# Nanobody swaps against a bacterial DUF86 domain-containing protein

Target, a bacterial DUF86 domain-containing protein: MLAPRDLQYLLDILISAKLALNYVSRSSWSSFVEDVQLQDSVIRRLEVIGEAERRLSERTRVSLSRIPFIMMRNRIIHEYDKIVLEVVWDTVQQDLPTLVESLEKVLPAQEPEEQSYY

Starting nanobody (VHH): QVQLVETGGGLVQPGGSLRLSCTASGYEIKIFAMNWVRQAPGKGLEWLSGISGYSGKTYYVDSVKGRFTISRDNAKNTLYLQMNSLQPDDTAVYFCARSFPVTSNRRALDYWGQGTQVTVSS

Co-folded model of the target and the binder:
């Protein structure tokens, strides 16, 4: 059972992961390298994900140990005061799809069958 | 530019079937949840069905369970709604819409298609 605060952190992770994937979905590596606004937007999403992952309670971390949280997989996004763009790009391309899929499977209560939208 | 375009509406007799399509451009359809919503003449919007992004889990309002099937083809960037056993009260404009989960509230439907008319008449 997820505490309400942990549920909120997991949703923040999911939302930011989807945003990062969307930001680069029509970009190439070469266009990404030349687009500082895109780079900043993606990096900001990864920072939000990392902070939310850090705030998860230990109980939730243990119960969701199979979820591939990027803090456990990303070793070098911040290195020597320098962002490594290849690592940023690879994190979004290689790690976020699996993270999103895993989170979508464990967060079923947010999309009830009869929910109306505004 | 995100764009959603519905096709496949038309006139059918009660008990008939139609398949609606929604082709997305400007983003990859697998990233966000996708939905079918309808609006009957003189009535409000009614959410019918959704499919989550990467996981592909499907959801339906009770009134269409067993009759309607949501699906997608990610390679064609296209969402589908197979509608069977149609009745006159299924007459409506049908929209596809993109959404993502909202942390504390209802889902936000941020992009909509223009809609396609489905008319069921005897």
């Amino acid at each position: 059972m997820l505490a309400p605060r942990d549920l909120q952190y997991l949703l923040d992770i999911l939302i930011s992961a989807k945003l990062a994937l969307n930001y680069v979905s029509r970009s190439s590596w070469s266009s990404f390298v030349e687009d500082v606004q895109l780079q900043d937007s993606v990096i900001r999403r990864l920072e939000v994900i990392g902070e939310a992952e850090r705030r998860l309670s230990e109980r939730t971390r243990v119960s969701l140990s199979r979820i591939p949280f990027i803090m456990m997989r990303n070793r070098i996004i911040h290195e020597y005061d320098k962002i490594v763009l290849e690592v940023v790009w690879d994190t979004v391309q290689q790690d976020l799809p699996t993270l999103v899929e895993s989170l979508e499977k464990v967060l079923p209560a947010q999309e009830p069958e009869e929910q109306s939208y505004y | 530019q995100v764009q959603l375009v519905e096709t496949g509406g038309g006139l059918v007799q009660p008990g008939g079937s139609l398949r609606l399509s929604c082709t997305a451009s400007g983003y990859e359809i697998k990233i966000f949840a996708m939905n079918w919503v309808r609006q009957a003449p003189g009535k409000g919007l009614e959410w019918l069905s959704g499919i989550s992004g990467y996981s592909g889990k499907t959801y339906y309002v009770d009134s269409v369970k067993g009759r309607f099937t949501i699906s997608r083809d990610n390679a064609k960037n296209t969402l589908y709604l197979q509608m069977n056993s149609l009745q006159p009260d299924d007459t409506a404009v049908y929209f596809c819409a993109r959404s993502f989960p909202v942390t504390s509230n209802r889902r936000a439907l941020d992009y909509w298609g223009q809609g396609t008319q489905v008319t069921v008449s005897s």

The site spanned two helical stretches of the target and its C-terminal tail. In the starting model, the nanobody's CDR1 loop lay against target Lys18, Leu21, Asn22 and Ser25, while CDR2 reached the helix carrying target Glu101, Glu104 and Lys105. CDR3 met target Ile15 and the tail.

All structures and binding outcomes here came from computation, and none was measured. Numbering is sequential along each chain and follows no antibody scheme. Residues belong to the nanobody unless marked as the target's.

## CDR1 and CDR2 against the helices

The first mutant put proline in place of Phe32, leucine in place of Ala33 and phenylalanine in place of Tyr54. It ranked far worse than the start and had no reliable pose. Phe32 had rested against target Lys18 and Asn22, and Tyr54 against target Leu21, Pro97, Val100 and Glu101, while Ala33 hardly reached the target. Proline may have distorted CDR1, but the three effects could not be separated.

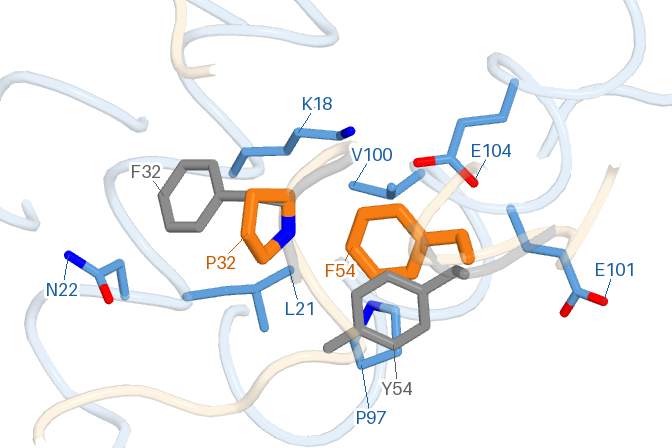
Phenylalanine in place of Tyr54 and proline in place of Phe32, laid onto the earlier pose, with old side chains gray, new ones orange and target residues, including Lys18, Leu21 and Glu101, blue. The close-ups each come from a single predicted structure, whose polar contacts are dashed; only those that persist from model to model count as bonds in the text.

Tryptophan in place of Tyr27, alone, was predicted to bind far more weakly. This CDR1 tyrosine had only grazed target Asn22, Ser25 and Arg26, so its contacts did not explain why the mutant could not be placed with confidence. It may have helped shape the loop.

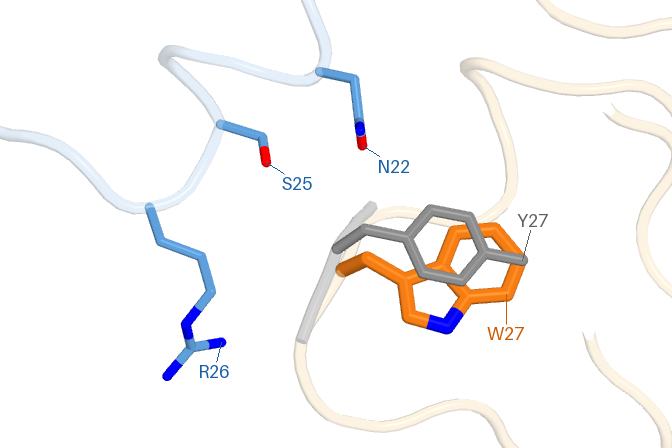
Tryptophan in place of Tyr27, near target Asn22, Ser25 and Arg26.

With leucine in place of Tyr27 and arginine in place of Tyr54, the nanobody ranked far lower and its pose was uncertain. A charged arginine plausibly suited the largely nonpolar patch under Tyr54 poorly, though losing Tyr27 could also have been responsible.

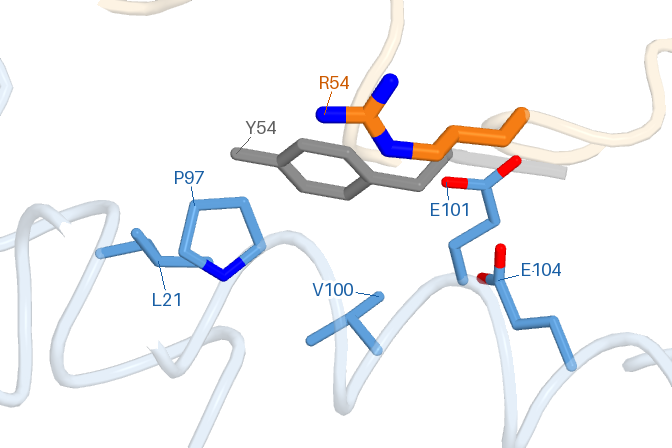
Arginine in place of Tyr54, with target Leu21, Pro97, Val100 and Glu101.

Glutamine in place of Ile31, serine in place of Phe32 and tryptophan in place of Leu109 were together expected to reduce affinity greatly. Ile31 had packed against target Lys18, Leu21 and Asn22, and Leu109 in CDR3 against target Tyr117. No dependable pose emerged, perhaps because two polar side chains could not replace CDR1's hydrophobic packing.

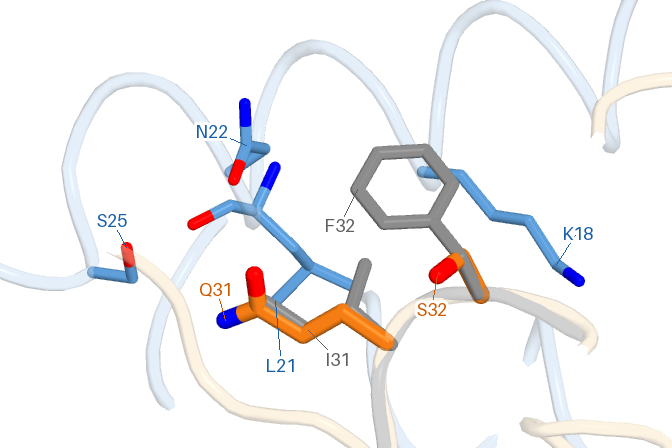
Glutamine in place of Ile31 and serine in place of Phe32, laid onto the earlier pose by target Lys18, Leu21 and Asn22.

A mutant with phenylalanine in place of both Ser55 and Leu109 ranked far worse. Ser55 in CDR2 had hydrogen-bonded to target Glu104 and lain against target Lys105. A rigid ring may have been hard to accommodate at either position, but the model gave no trustworthy pose to check.

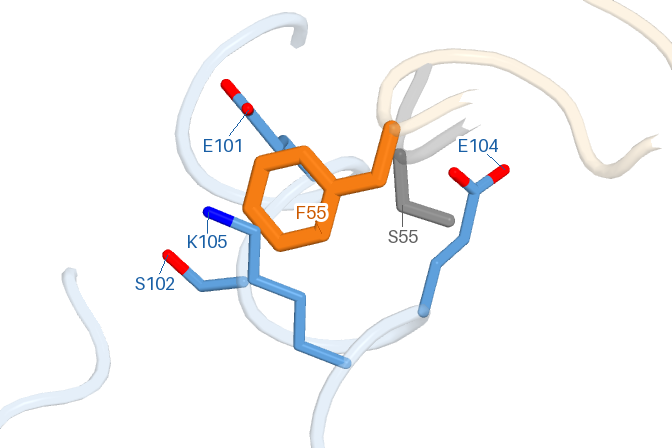
Phenylalanine in place of Ser55, laid onto the earlier pose by target Glu101, Glu104 and Lys105.

Alanine in place of Ser55 was predicted to bind more tightly, and this mutant became the running best. The side-chain hydrogen bond to target Glu104 disappeared, while the backbone bond and the packing against target Glu104 and Lys105 remained. A hydroxyl must shed water to enter an interface, and this one's bond apparently did not repay that cost.

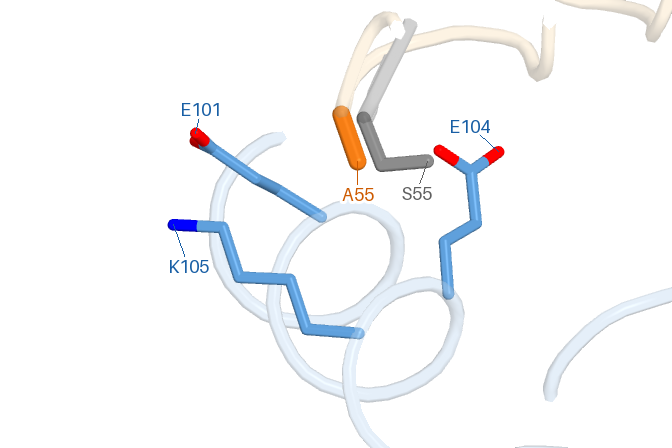
Alanine in place of Ser55, beside target Glu101, Glu104 and Lys105.

Threonine in place of Tyr27 with leucine in place of Ala55 ranked far lower than the new running best, with no convincing pose. Branched leucine might have crowded target Glu104 and Lys105. However, both earlier mutants lacking Tyr27 had fared similarly, so leucine was not necessarily the cause.

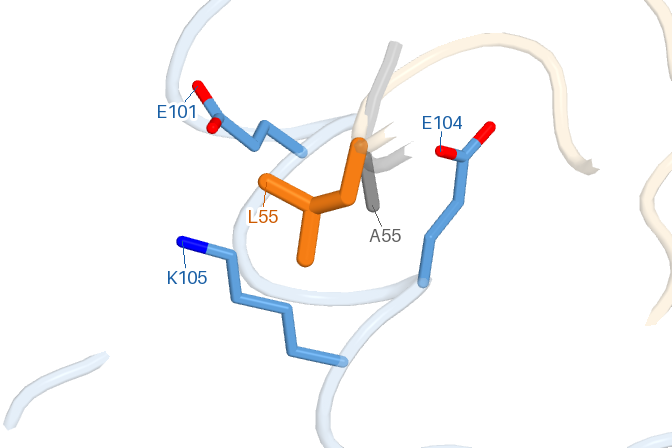
Leucine in place of Ala55, laid onto the earlier pose by target Glu104 and Lys105.

Predicted binding was far weaker after threonine went in place of Phe32 and lysine in place of Ser52.

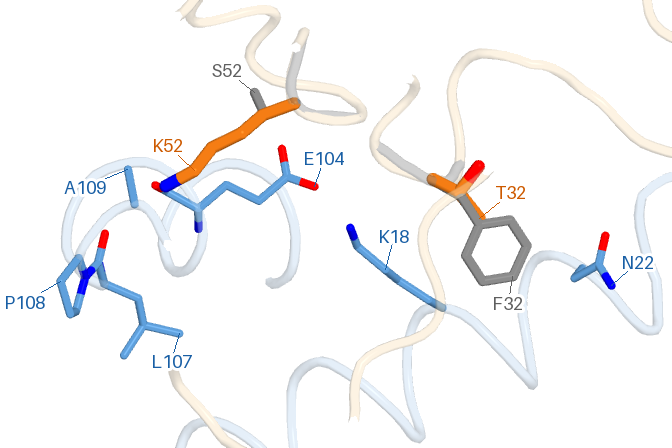
Threonine in place of Phe32 and lysine in place of Ser52, laid onto the earlier pose by target Lys18, Asn22 and Glu104.

## CDR3 and its neighbouring loops

Methionine in place of Asn35 with alanine in place of Ser104 ranked worse. Met35 in CDR1 packed against target Pro112, which asparagine had only brushed. In CDR3, however, Ala104 lost serine's hydrogen bond to target Gln8 and its backbone bond to target Gln110. Those losses may have outweighed the new packing.

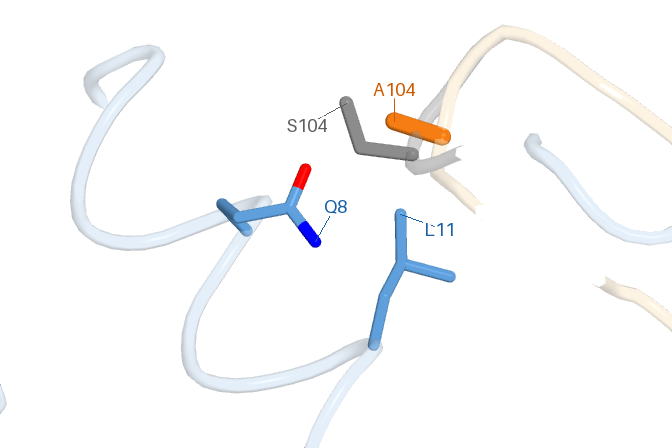
Alanine in place of Ser104, near target Gln8 and Leu11.

The next mutant combined glutamine in place of Phe32, tryptophan in place of Tyr54 and phenylalanine in place of Tyr59, and it ranked far lower. The nanobody adopted a different pose, in which positions 32 and 54 made no consistent contact and position 59 moved from target Ala109 to target Tyr80. Changing the aromatic anchors of both CDR1 and CDR2 probably undermined the original fit.

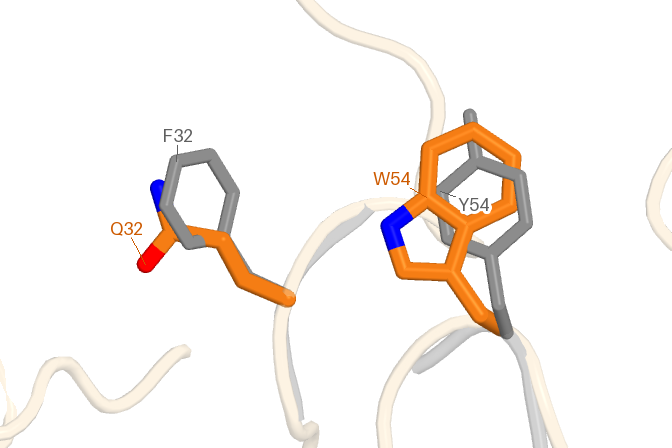
Tryptophan in place of Tyr54 and glutamine in place of Phe32, with the old binder laid onto the new pose and no target residue close enough to draw.

Lysine in place of Ala55, leucine in place of Lys57 and leucine in place of Pro101 were expected to enhance affinity, and all three entered the running best. Leu57 in CDR2 packed against target Lys105, where lysine had made little contact and may have been repelled. Lys55 added packing against target Glu101, although its charge lay near target Lys105. Leu101 in CDR3 met target Leu14, whereas proline had met target Ile15.

The pose also shifted. Phe100 gained packing and a backbone hydrogen bond with target Lys18, which Phe32 no longer lay against, and Trp47 and Arg107 lost contacts with the target's tail. No single swap could be credited.

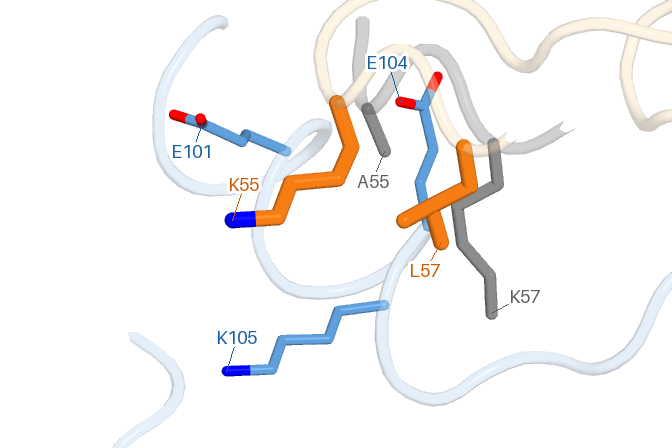
Lysine in place of Ala55 and leucine in place of Lys57, with target Glu101, Glu104 and Lys105.

Alanine in place of Gly53, tryptophan in place of Asn105 and isoleucine in place of Leu109 ranked far worse. Ala53 kept the backbone bond to target Glu104, and the two new CDR3 side chains merely skimmed the tail. As the pose shifted, Arg106 gained packing against target Tyr118, but Ile31 and Tyr54 lost their backbone bonds to target Lys18 and Glu104, respectively, and Ile31 left target Asn22. The tail contact seemed a poor trade for those on the helices.

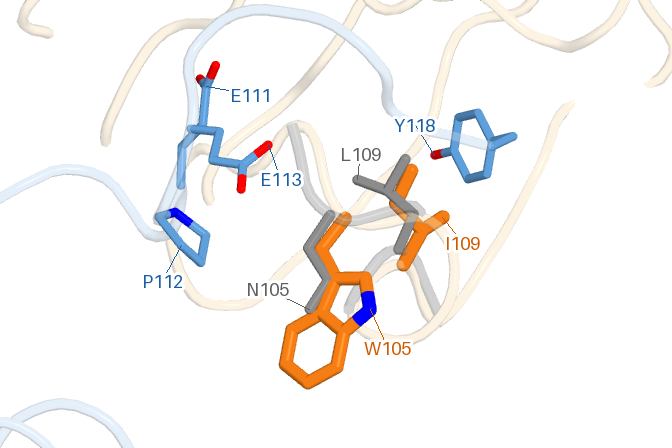
Tryptophan in place of Asn105 and isoleucine in place of Leu109, near target Glu111, Pro112, Glu113 and Tyr118.

With alanine in place of both Phe32 and Lys55, and isoleucine in place of Phe100, the nanobody was predicted to bind far more weakly. Ala32 lost the packing against target Asn22. Ile100 kept its backbone bond but packed only against target Ile15, where the ring had also covered target Lys18 and Leu19. Since alanine had served well at 55 before, the two missing rings were the likelier cause.

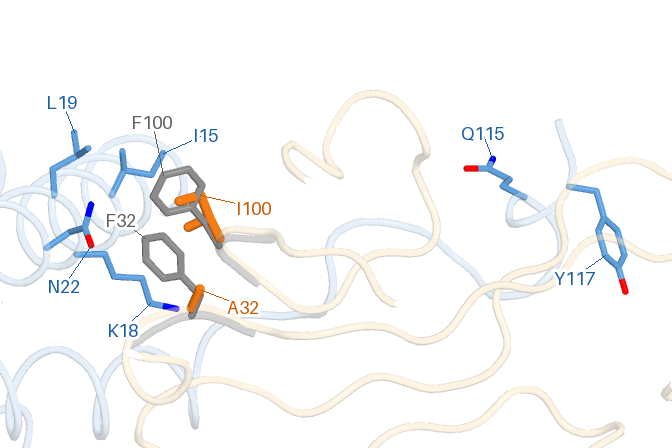
Isoleucine in place of Phe100 and alanine in place of Phe32, with target Ile15, Lys18, Leu19 and Asn22.

Glutamine in place of Phe100, as a single swap, ranked far lower and left the pose unresolved. Target Ile15, Leu19 and the hydrocarbon stem of target Lys18 offered a greasy surface, which a polar amide presumably covered much less well than a ring.

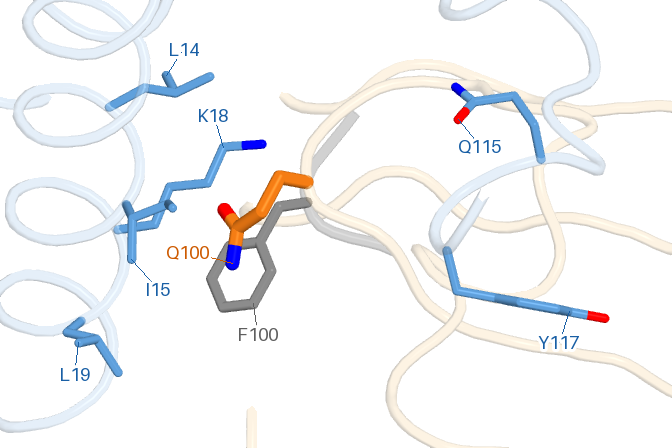
Glutamine in place of Phe100, beside target Ile15, Lys18 and Leu19.

## The rim and centre of the interface

Glutamate in place of Gly26 ranked about the same and was not carried forward. It formed a salt bridge from CDR1 to target Arg26, and Leu101 gained contact with target Leu11. Ion pairs at a rim compete with water, which may explain why the ranking hardly moved.

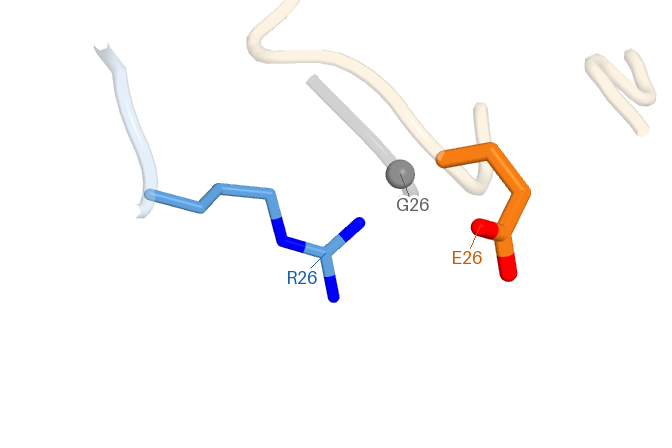
Glutamate in place of Gly26, beside target Arg26.

Aspartate in place of both Ser52 and Ser104 was expected to reduce affinity sharply, and no reliable pose was found. The serines had made only glancing contact with target Glu104 and Gln110, respectively. Added negative charge may have been unwelcome near target Glu104 and the acidic tail.

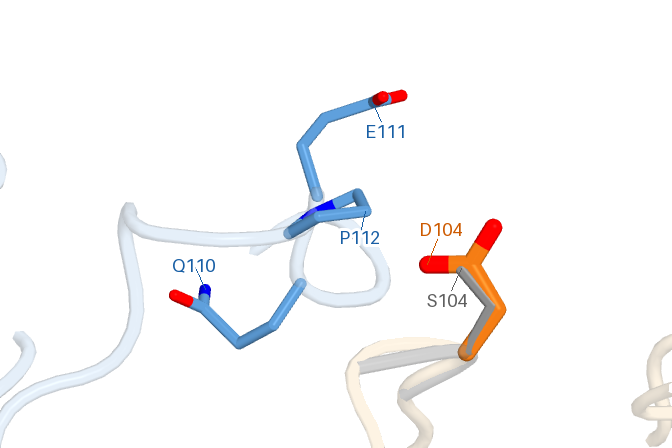
Aspartate in place of Ser104, laid onto the earlier pose by target Gln110, Glu111 and Pro112.

Aspartate in place of Phe100 with histidine in place of Val102 ranked far worse and could not be confidently positioned. Val102 had rested against target Ala109. The result fitted a need for nonpolar bulk at position 100, though histidine's share remained unknown.

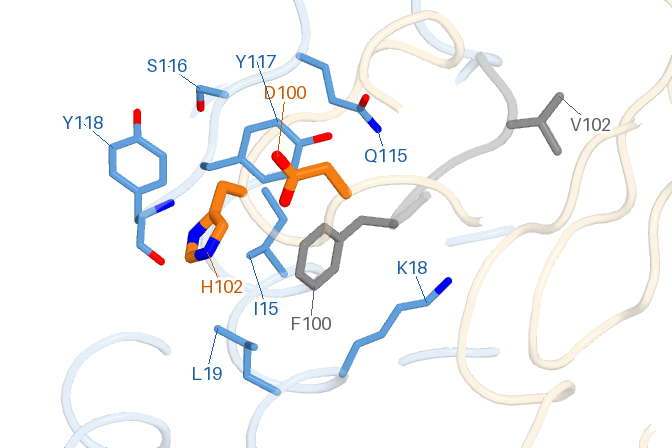
Aspartate in place of Phe100 and histidine in place of Val102, laid onto the earlier pose by target Ile15, Lys18, Leu19 and Tyr117.

Alanine in place of Lys55 with glycine in place of Ser104 ranked higher, giving a new running best. Ala55 gave up contact with target Glu101 but kept its backbone bond and other packing, and no longer held a positive charge beside target Lys105. Gly104 only brushed target Gln110 and Tyr118. Relief of repulsion, extra freedom in CDR3 or both could have contributed.

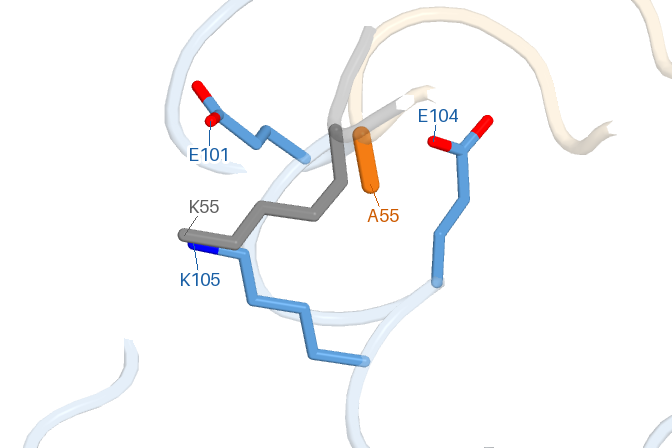
Alanine in place of Lys55, with target Glu101, Glu104 and Lys105.

Leucine in place of Phe32 was predicted to bind more weakly. It packed against target Lys18 instead of target Asn22, and two backbone hydrogen bonds vanished, from Ile31 to target Lys18 and from Val102 to target Gln110. Hydrophobicity alone seemed insufficient here, suggesting that the ring's shape mattered.

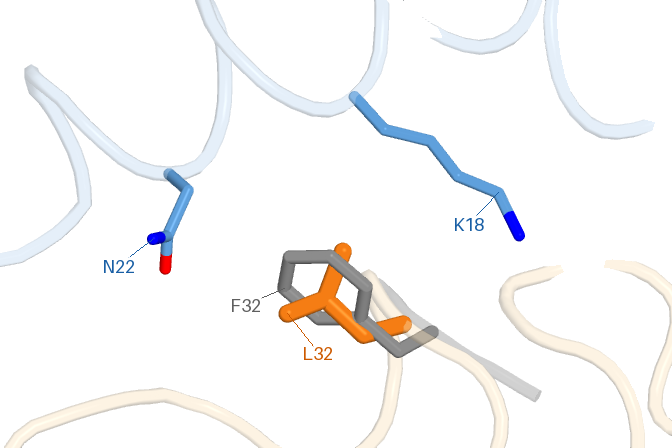
Leucine in place of Phe32, beside target Lys18 and Asn22.

## The whole interface

Best design overall: QVQLVETGGGLVQPGGSLRLSCTASGYEIKIFAMNWVRQAPGKGLEWLSGISGYAGLTYYVDSVKGRFTISRDNAKNTLYLQMNSLQPDDTAVYFCARSFLVTGNRRALDYWGQGTQVTVSS

It ranked far better than the start and had a confidently predicted interface. It carried alanine in place of Ser55, leucine in place of both Lys57 and Pro101, and glycine in place of Ser104.

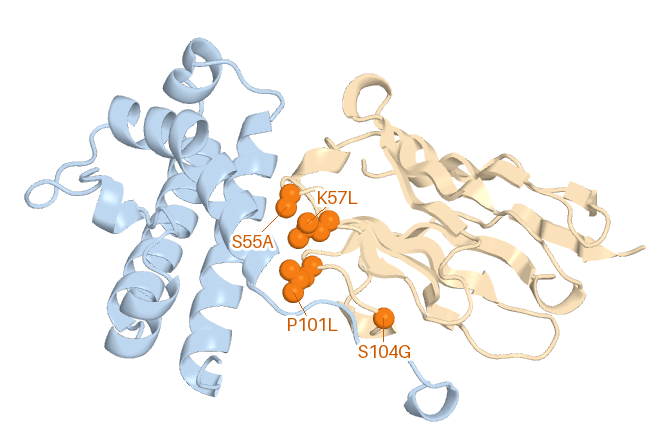
The final complex, with the target pale blue, the binder pale orange and side chains that differ from the start as orange spheres.

The predictions favored nonpolar packing on the helices, secured by backbone hydrogen bonds. Ile31 and Phe32 covered the area around target Asn22, Tyr54 lay over target Leu21, Pro97 and Val100, and Phe100 covered target Ile15, Lys18 and Leu19. Single swaps supported keeping Phe32, Phe100 and the lightly contacting Tyr27, whereas Ile31 and Tyr54 were changed only in combinations.

Near target Glu104 and Lys105, the predictions favored backbone bonds from positions 53 to 55, with alanine preferred to serine at 55. Leucines at 57 and 101 and glycine at 104 were favored as parts of combined swaps. The changes to avoid were polar residues at 100, loss of the ring at 32 and, less certainly, a charge of either sign at 52.